The binder covers a patch of loops and helix ends on a DUF2249 domain-containing protein from Campylobacterota. One side of the patch is a proline-rich stretch running into a helix. The other is a second loop, leading through a pair of glycines into another helix, with a lysine on either side of the pair.

Target sequence: MSLPNDAQKIDVAGSTVDFFKYTNEGVDVYQFDTSMCTPPDPMVNAMAGLRLLDENSALVMINHKSPGGLFPKIDAEFNYVIQDLDNGNVKVVFTRKDGAEATTDFASNTCNG

The binder is a 79-residue minibinder, and it starts as: GPTLAELAAQFDAFVQRAERRGVIFDDPDMDRLAAAFEDYVDFMYGPLEPELLAQLRRYMRGKGRRVIARQRRERRANQ

Nothing here has been measured in an experiment: the structures and the effects on binding are all computational predictions.

At the start, two binder helices meet the target. From helix 1, Phe14 rests on the target's Pro39 and Pro40, while Arg17 hydrogen-bonds to the backbone of Pro39 and forms a salt bridge with Asp41. From helix 2, Phe37 and Tyr40 meet the same proline stretch, Phe43 reaches both target helices, and Met44 and Tyr45 lie along the second loop. The binder's Asp42 pairs with the target's Lys73, and its Asp39 touches Thr110 and Cys111 near the target's C-terminus. Each round mutates the working design, meaning the best one so far, and is judged against it.

If F37R is introduced into the binder in the first round, binding is predicted to weaken sharply. Phe37, on helix 2, lays its ring against the target's Pro39, which arginine only grazes. The salt bridge between the binder's Arg17 and the target's Asp41 also disappears. A flexible, charged side chain is probably a poor substitute for a flat nonpolar face against proline, and Phe37 stays.

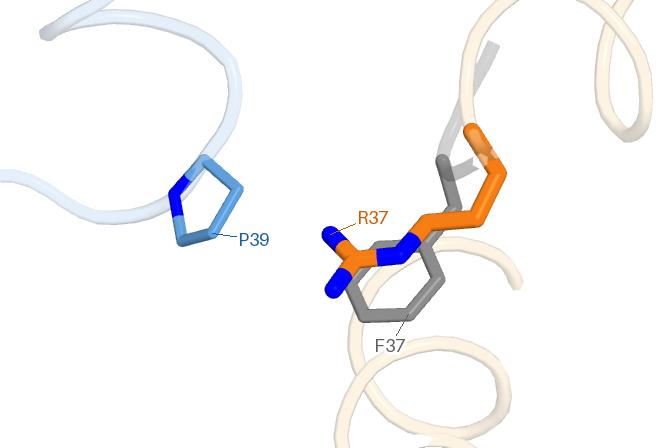
F37R beside the target's Pro39, with the old side chain in gray, the new one in orange and the target in blue. These views use one predicted model apiece and draw its polar contacts as dashes; only those that persist from model to model count as bonds in the text.

Here's what Y40L does to this binder: it lowers predicted affinity by a wide margin. Tyr40, a turn further along helix 2, spans the target's Pro39, Pro40 and Pro42. With leucine, the binder cannot be placed reliably on the target, so there are no new contacts to read. Aromatic rings stack well against prolines, and the likely lesson is that a smaller, branched hydrophobe cannot do the same job.

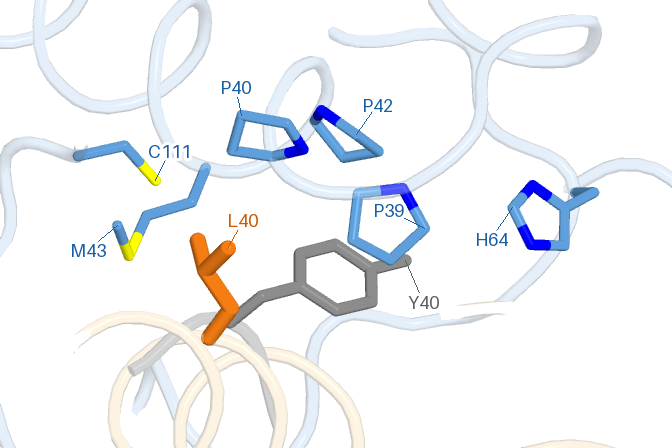
Y40L with the target's Pro39, Pro40, Pro42 and Met43.

The next round pairs F14K with M44Q. Put simply, the pair is predicted to make the binder stick far less tightly. Phe14 covers the target's Pro39 and Pro40, while Met44 lies against Lys65 and Pro67 and bonds through its backbone to Gly68 and Gly69. How the variant would sit is uncertain. Making both side chains polar plausibly costs nonpolar contact on both sides of the patch, though the loss cannot be divided between them.

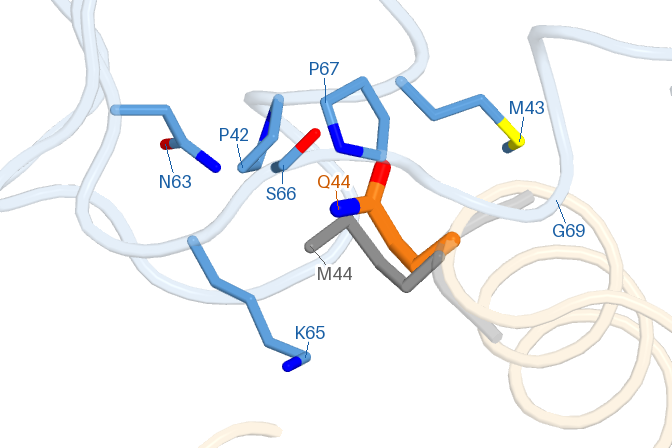
M44Q, overlaid on the working design's pose, near the target's Lys65, Pro67 and Gly69.

With D39H, the binder is expected to bind about as tightly as before. Asp39, on helix 2, touches the target's Thr110 and Cys111. Histidine instead leans on Met43 and hydrogen-bonds to the backbone of Thr110. This looks like an even trade, suggesting that the negative charge is not essential here. The working design keeps its aspartate.

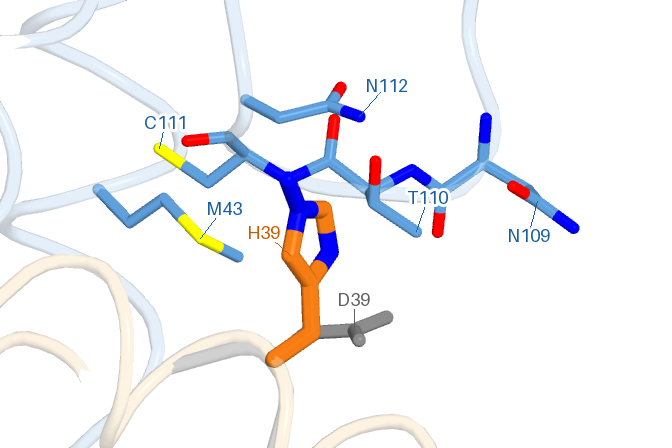
D39H with the target's Met43, Thr110 and Cys111.

Against this target, the F43V variant is a far worse predicted binder than the working design. Phe43 sits among the target's Pro42, Met43, Ala46, Pro67 and Leu70, and its backbone hydrogen-bonds to those of Gly69 and Leu70. The valine variant yields no trustworthy arrangement of the complex. Valine is presumably too short to fill this hydrophobic pocket, and its branching close to the backbone is also unfavorable in a helix.

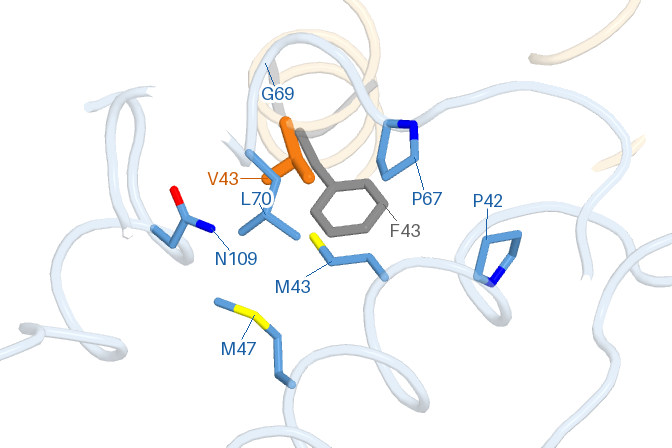
F43V, overlaid on the working design's pose, among the target's Pro42, Met43, Pro67 and Leu70.

If R17I is introduced, binding is expected to weaken. On helix 1, Arg17 supplies a salt bridge to the target's Asp41 and a hydrogen bond to the backbone of Pro39. Isoleucine can make neither and settles against Thr38. A purely nonpolar contact seems a poor return at this polar part of the loop, and the mutation is dropped.

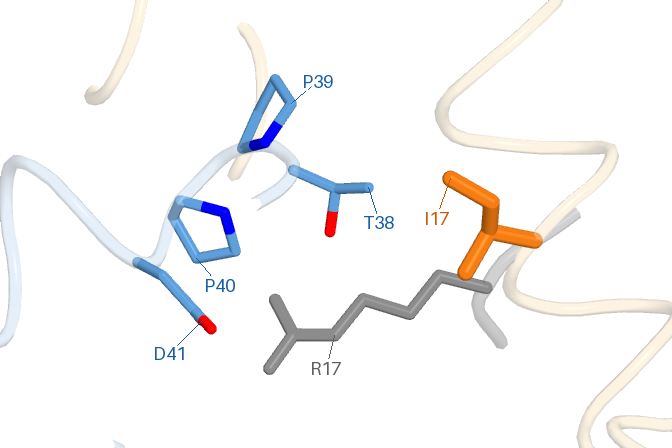
R17I beside the target's Thr38, Pro39 and Asp41.

Here's what M44W does: it greatly lowers computed affinity. Met44 fits against the target's Lys65 and Pro67 while its main chain bonds to Gly68 and Gly69, at the start of a target helix. With tryptophan, the binder's position is no longer well defined. Backbone hydrogen bonds need a close approach, which a bendable methionine allows and a large, rigid indole may obstruct.

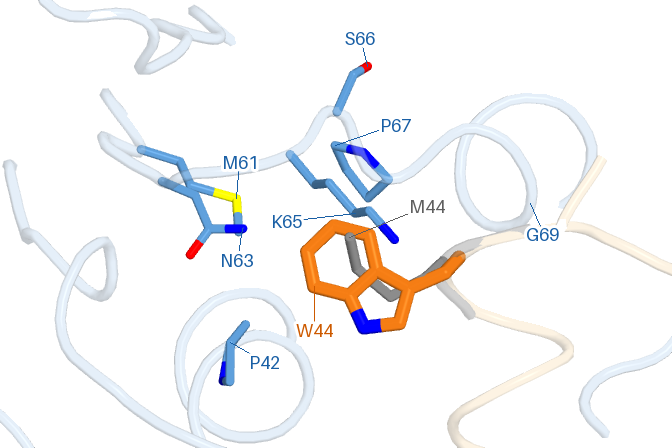
M44W with the target's Lys65, Ser66, Pro67 and Gly69.

Put simply, Y40Q makes the modelled binder stick much less tightly. Where tyrosine covers the target's Pro39, Pro40 and Pro42, glutamine reaches only Pro39. Its amide can hydrogen-bond, but proline rings offer mostly nonpolar surface. Together with the leucine result, this points to the broad ring as the useful part of Tyr40.

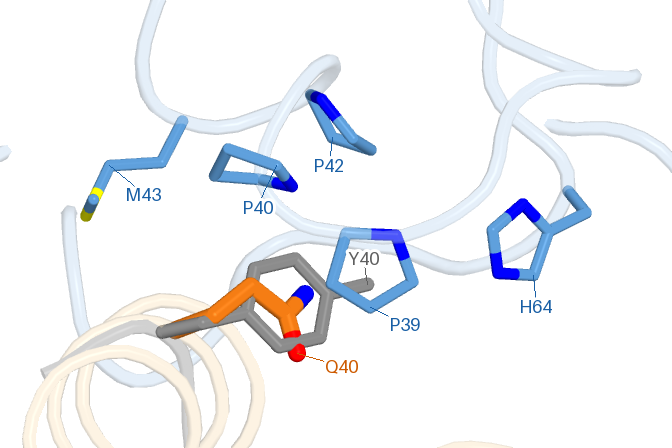
Y40Q facing the target's Pro39, Pro40 and Pro42.

With F14W, the binder is expected to bind less tightly. Tryptophan meets the target's Pro39 and Pro40 just as phenylalanine does, and the binder's Arg17 even gains a hydrogen bond to the target's Thr38. The contacts do not explain the decline, although the larger ring may simply fit less comfortably. The starting sequence remains the working design.

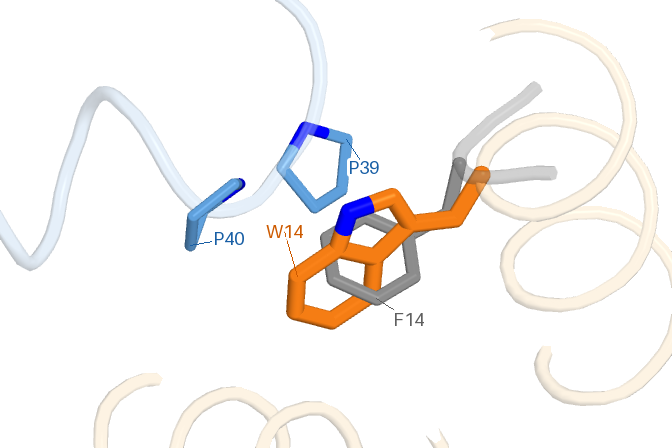
F14W against the target's Pro39 and Pro40.

The A36L variant is predicted to bind the target better than the working design does. Ala36, on helix 2, has no lasting contact with the target, whereas leucine reaches Pro40. The position lies one turn from the binder's Tyr40, so the longer side chain probably extends the nonpolar cover over the prolines while still suiting a helix. A36L is carried forward.

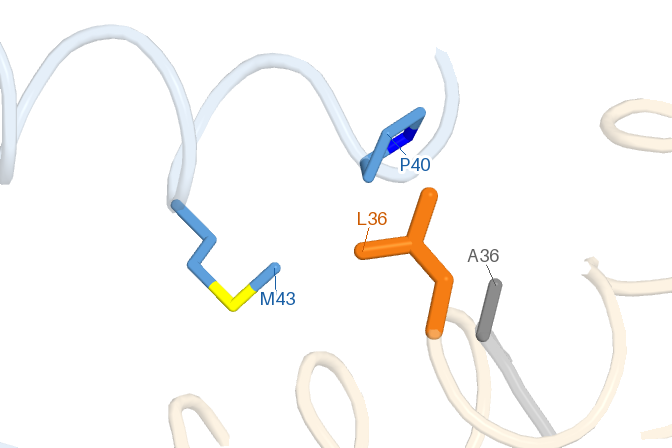
A36L with the target's Pro40 and Met43.

If R17Y and Y40L are introduced together, predicted binding falls steeply. In the working design, Arg17 holds its salt bridge to the target's Asp41, and Tyr40 now touches Met43 as well as the prolines. The double variant cannot be positioned with any confidence. Y40L was already very costly alone and could account for this result, so little can be concluded about tyrosine at position 17.

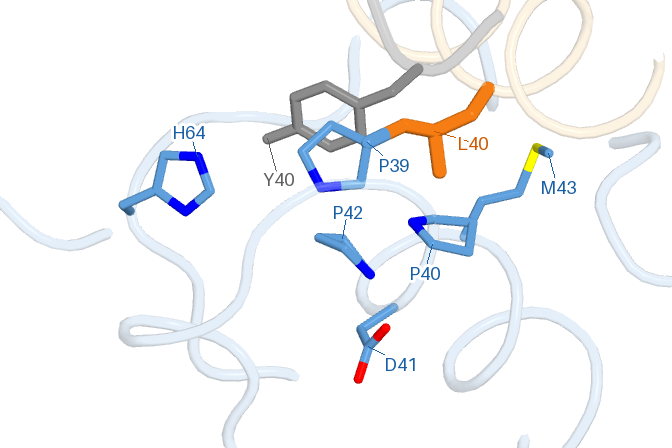
Y40L in the double variant, with the target's Pro39, Pro40, Asp41 and Pro42.

Here's what R17S does to the binder: it raises predicted affinity. The salt bridge to the target's Asp41 is lost and serine only brushes Thr38, so the contacts offer no clear reason for the gain. Perhaps a small polar residue sits more easily by this loop than a long arginine or a nonpolar isoleucine, though isoleucine was tried before Leu36 was present. R17S joins A36L in the working design.

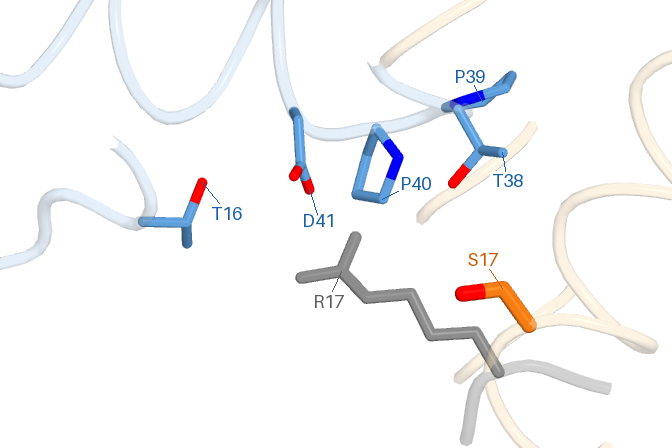
R17S near the target's Thr38, Pro39 and Asp41.

Put simply, F43Y is predicted to loosen the binder's hold a great deal. Tyrosine keeps the contacts with the target's Pro42, Met43, Ala46, Pro67 and Leu70, retains the backbone bonds to Gly69 and Leu70, and also touches Cys111. Lost contacts are therefore not the explanation. The only chemical difference is a hydroxyl, which may crowd the pocket or be costly to take out of water. Touching more of the target need not mean a better fit.

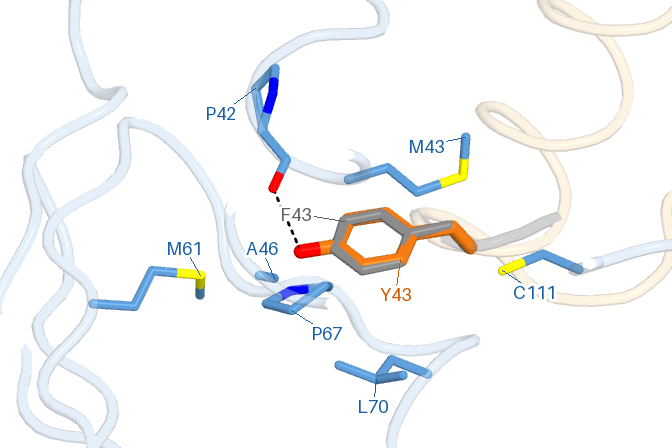
F43Y among the target's Pro42, Met43, Ala46, Pro67, Leu70 and Cys111.

With F14I and F43H together, the binder is expected to bind far less tightly. The mutations replace the ring over the target's Pro39 and Pro40 and the ring in the hydrophobic pocket, and no dependable model of the complex results. Histidine is smaller and more polar than phenylalanine, so the earlier rounds at position 43 make it a suspect, but isoleucine at 14 may contribute too.

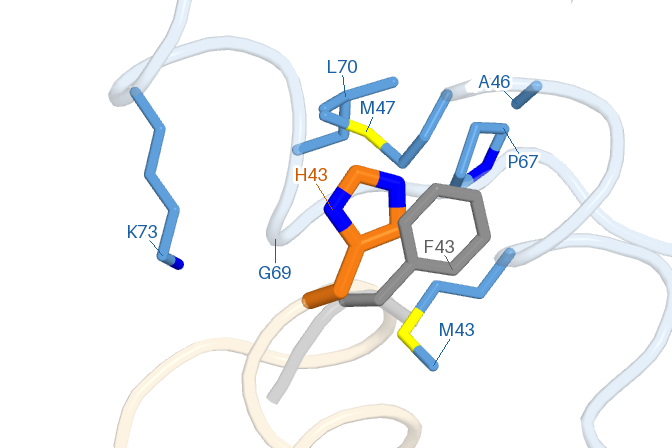
F43H, overlaid on the working design's pose, with the target's Met43, Ala46, Pro67 and Leu70.

The M44A variant is computed to be a worse binder than the working design. Alanine gives up the contacts with the target's Lys65 and Pro67 and the backbone bond to Gly69, keeping the bond to Gly68. On helix 1, the binder's Gln10 and Ala13 pick up the target's Pro39 and Thr38 respectively, without making good the loss. Since both alanine and tryptophan fall short, the site appears to need reach without too much bulk.

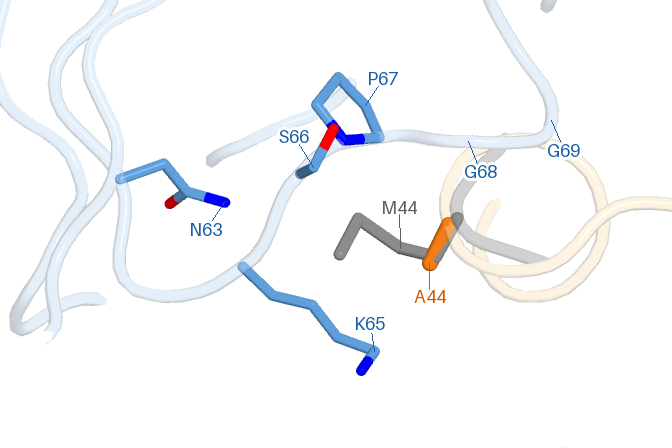
M44A beside the target's Lys65, Pro67, Gly68 and Gly69.

If Y40R is introduced, binding is predicted to weaken severely. Tyr40 lies across the target's Pro39, Pro40, Pro42 and Met43, and with arginine the binding mode becomes uncertain. Arginine has ample length, but it brings a charge to a nonpolar surface and, like leucine and glutamine, lacks the ring this position seems to need.

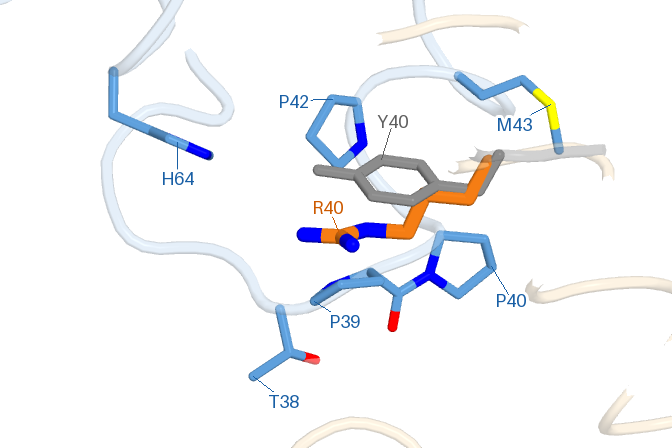
Y40R, overlaid on the working design's pose, with the target's Pro39, Pro40, Pro42 and Met43.

Here's what F14M and D29R do together: they raise modelled affinity. Met14 covers the target's Pro39 and Pro40 as phenylalanine did, and position 29, on helix 2, makes no persistent target contact as either residue. Elsewhere, the binder's Ser17 settles against the target's Thr38, and its Phe43 now reaches Met61 in a target strand. A pliable methionine may let the binder seat more closely, or the charge reversal may help indirectly. Neither mutation is tested alone, and both enter the working design.

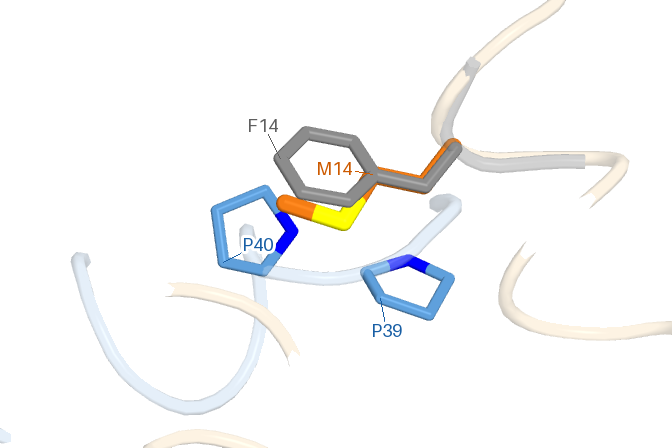
F14M against the target's Pro39 and Pro40.

Put simply, Y40F should leave the binder sticking much as before, according to the prediction. Phenylalanine preserves the contacts with the target's Pro39, Pro40 and Pro42. It no longer reaches Met43, and the binder's Phe43 loses touch with Met61, at little apparent cost. This supports the inference that the ring matters at position 40 far more than the hydroxyl. Tyr40 is retained.

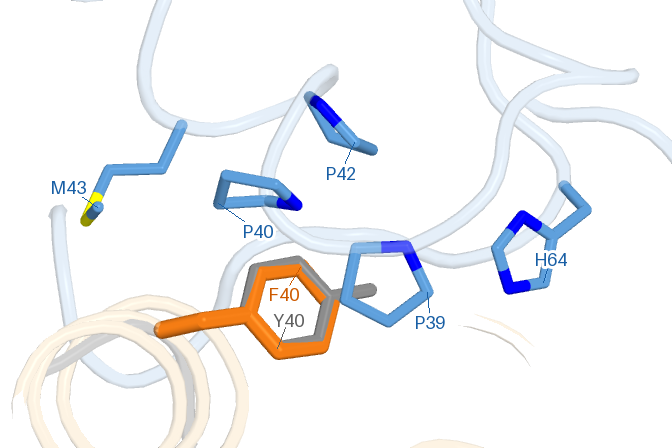
Y40F with the target's Pro39, Pro40, Pro42 and Met43.

With S17T, the binder is expected to bind about as tightly as the working design. Serine rests against the target's Thr38, and threonine forms a hydrogen bond to it. Such a bond may gain little over the bonds to water it replaces, and the result fits the idea that a small polar side chain is enough here. Ser17 stays.

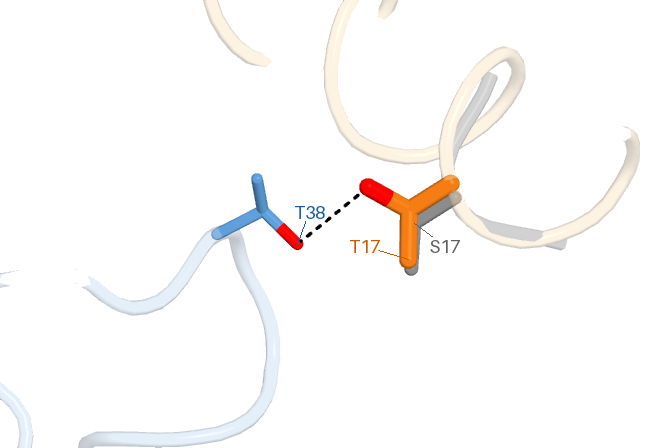
S17T beside the target's Thr38.

The best design overall carries F14M, R17S, D29R and A36L. It is predicted to bind far better than the starting design, and its interface is modelled with confidence.

Final sequence: GPTLAELAAQFDAMVQSAERRGVIFDDPRMDRLAALFEDYVDFMYGPLEPELLAQLRRYMRGKGRRVIARQRRERRANQ

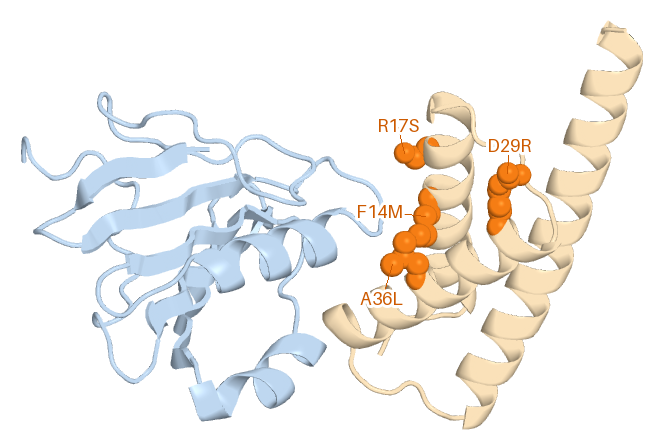
The whole final complex, with the target in pale blue, the binder in pale orange and the side chains that differ from the start as orange spheres.

The predictions favor a binder that meets this target with closely fitted nonpolar side chains, chiefly from helix 2. Binder position 43 wants phenylalanine in the pocket formed by the target's Pro42, Met43, Ala46, Met61, Pro67 and Leu70, where both valine and tyrosine are very costly. Position 40 wants an aromatic ring across the prolines, with tyrosine and phenylalanine about equal. Position 44 does best with methionine, which follows the target's Lys65 and Pro67 while leaving room for the backbone bonds to Gly68 and Gly69.

Around that core, the predictions favor more cover for the target's Pro39 and Pro40: phenylalanine at binder position 37, leucine at 36, and phenylalanine or methionine at 14, with methionine's advantage seen only alongside D29R. At position 17, serine or threonine serves without a salt bridge, and position 39 accepts aspartate or histidine. The binder's Asp42 and Tyr45 contact the target's lysines but are never varied, so their worth is unknown. The changes to avoid, on these predictions, are arginine against the prolines, loss of the ring at 40, a smaller or more polar residue at 43, tryptophan at 14 or 44, alanine at 44 and isoleucine at 17.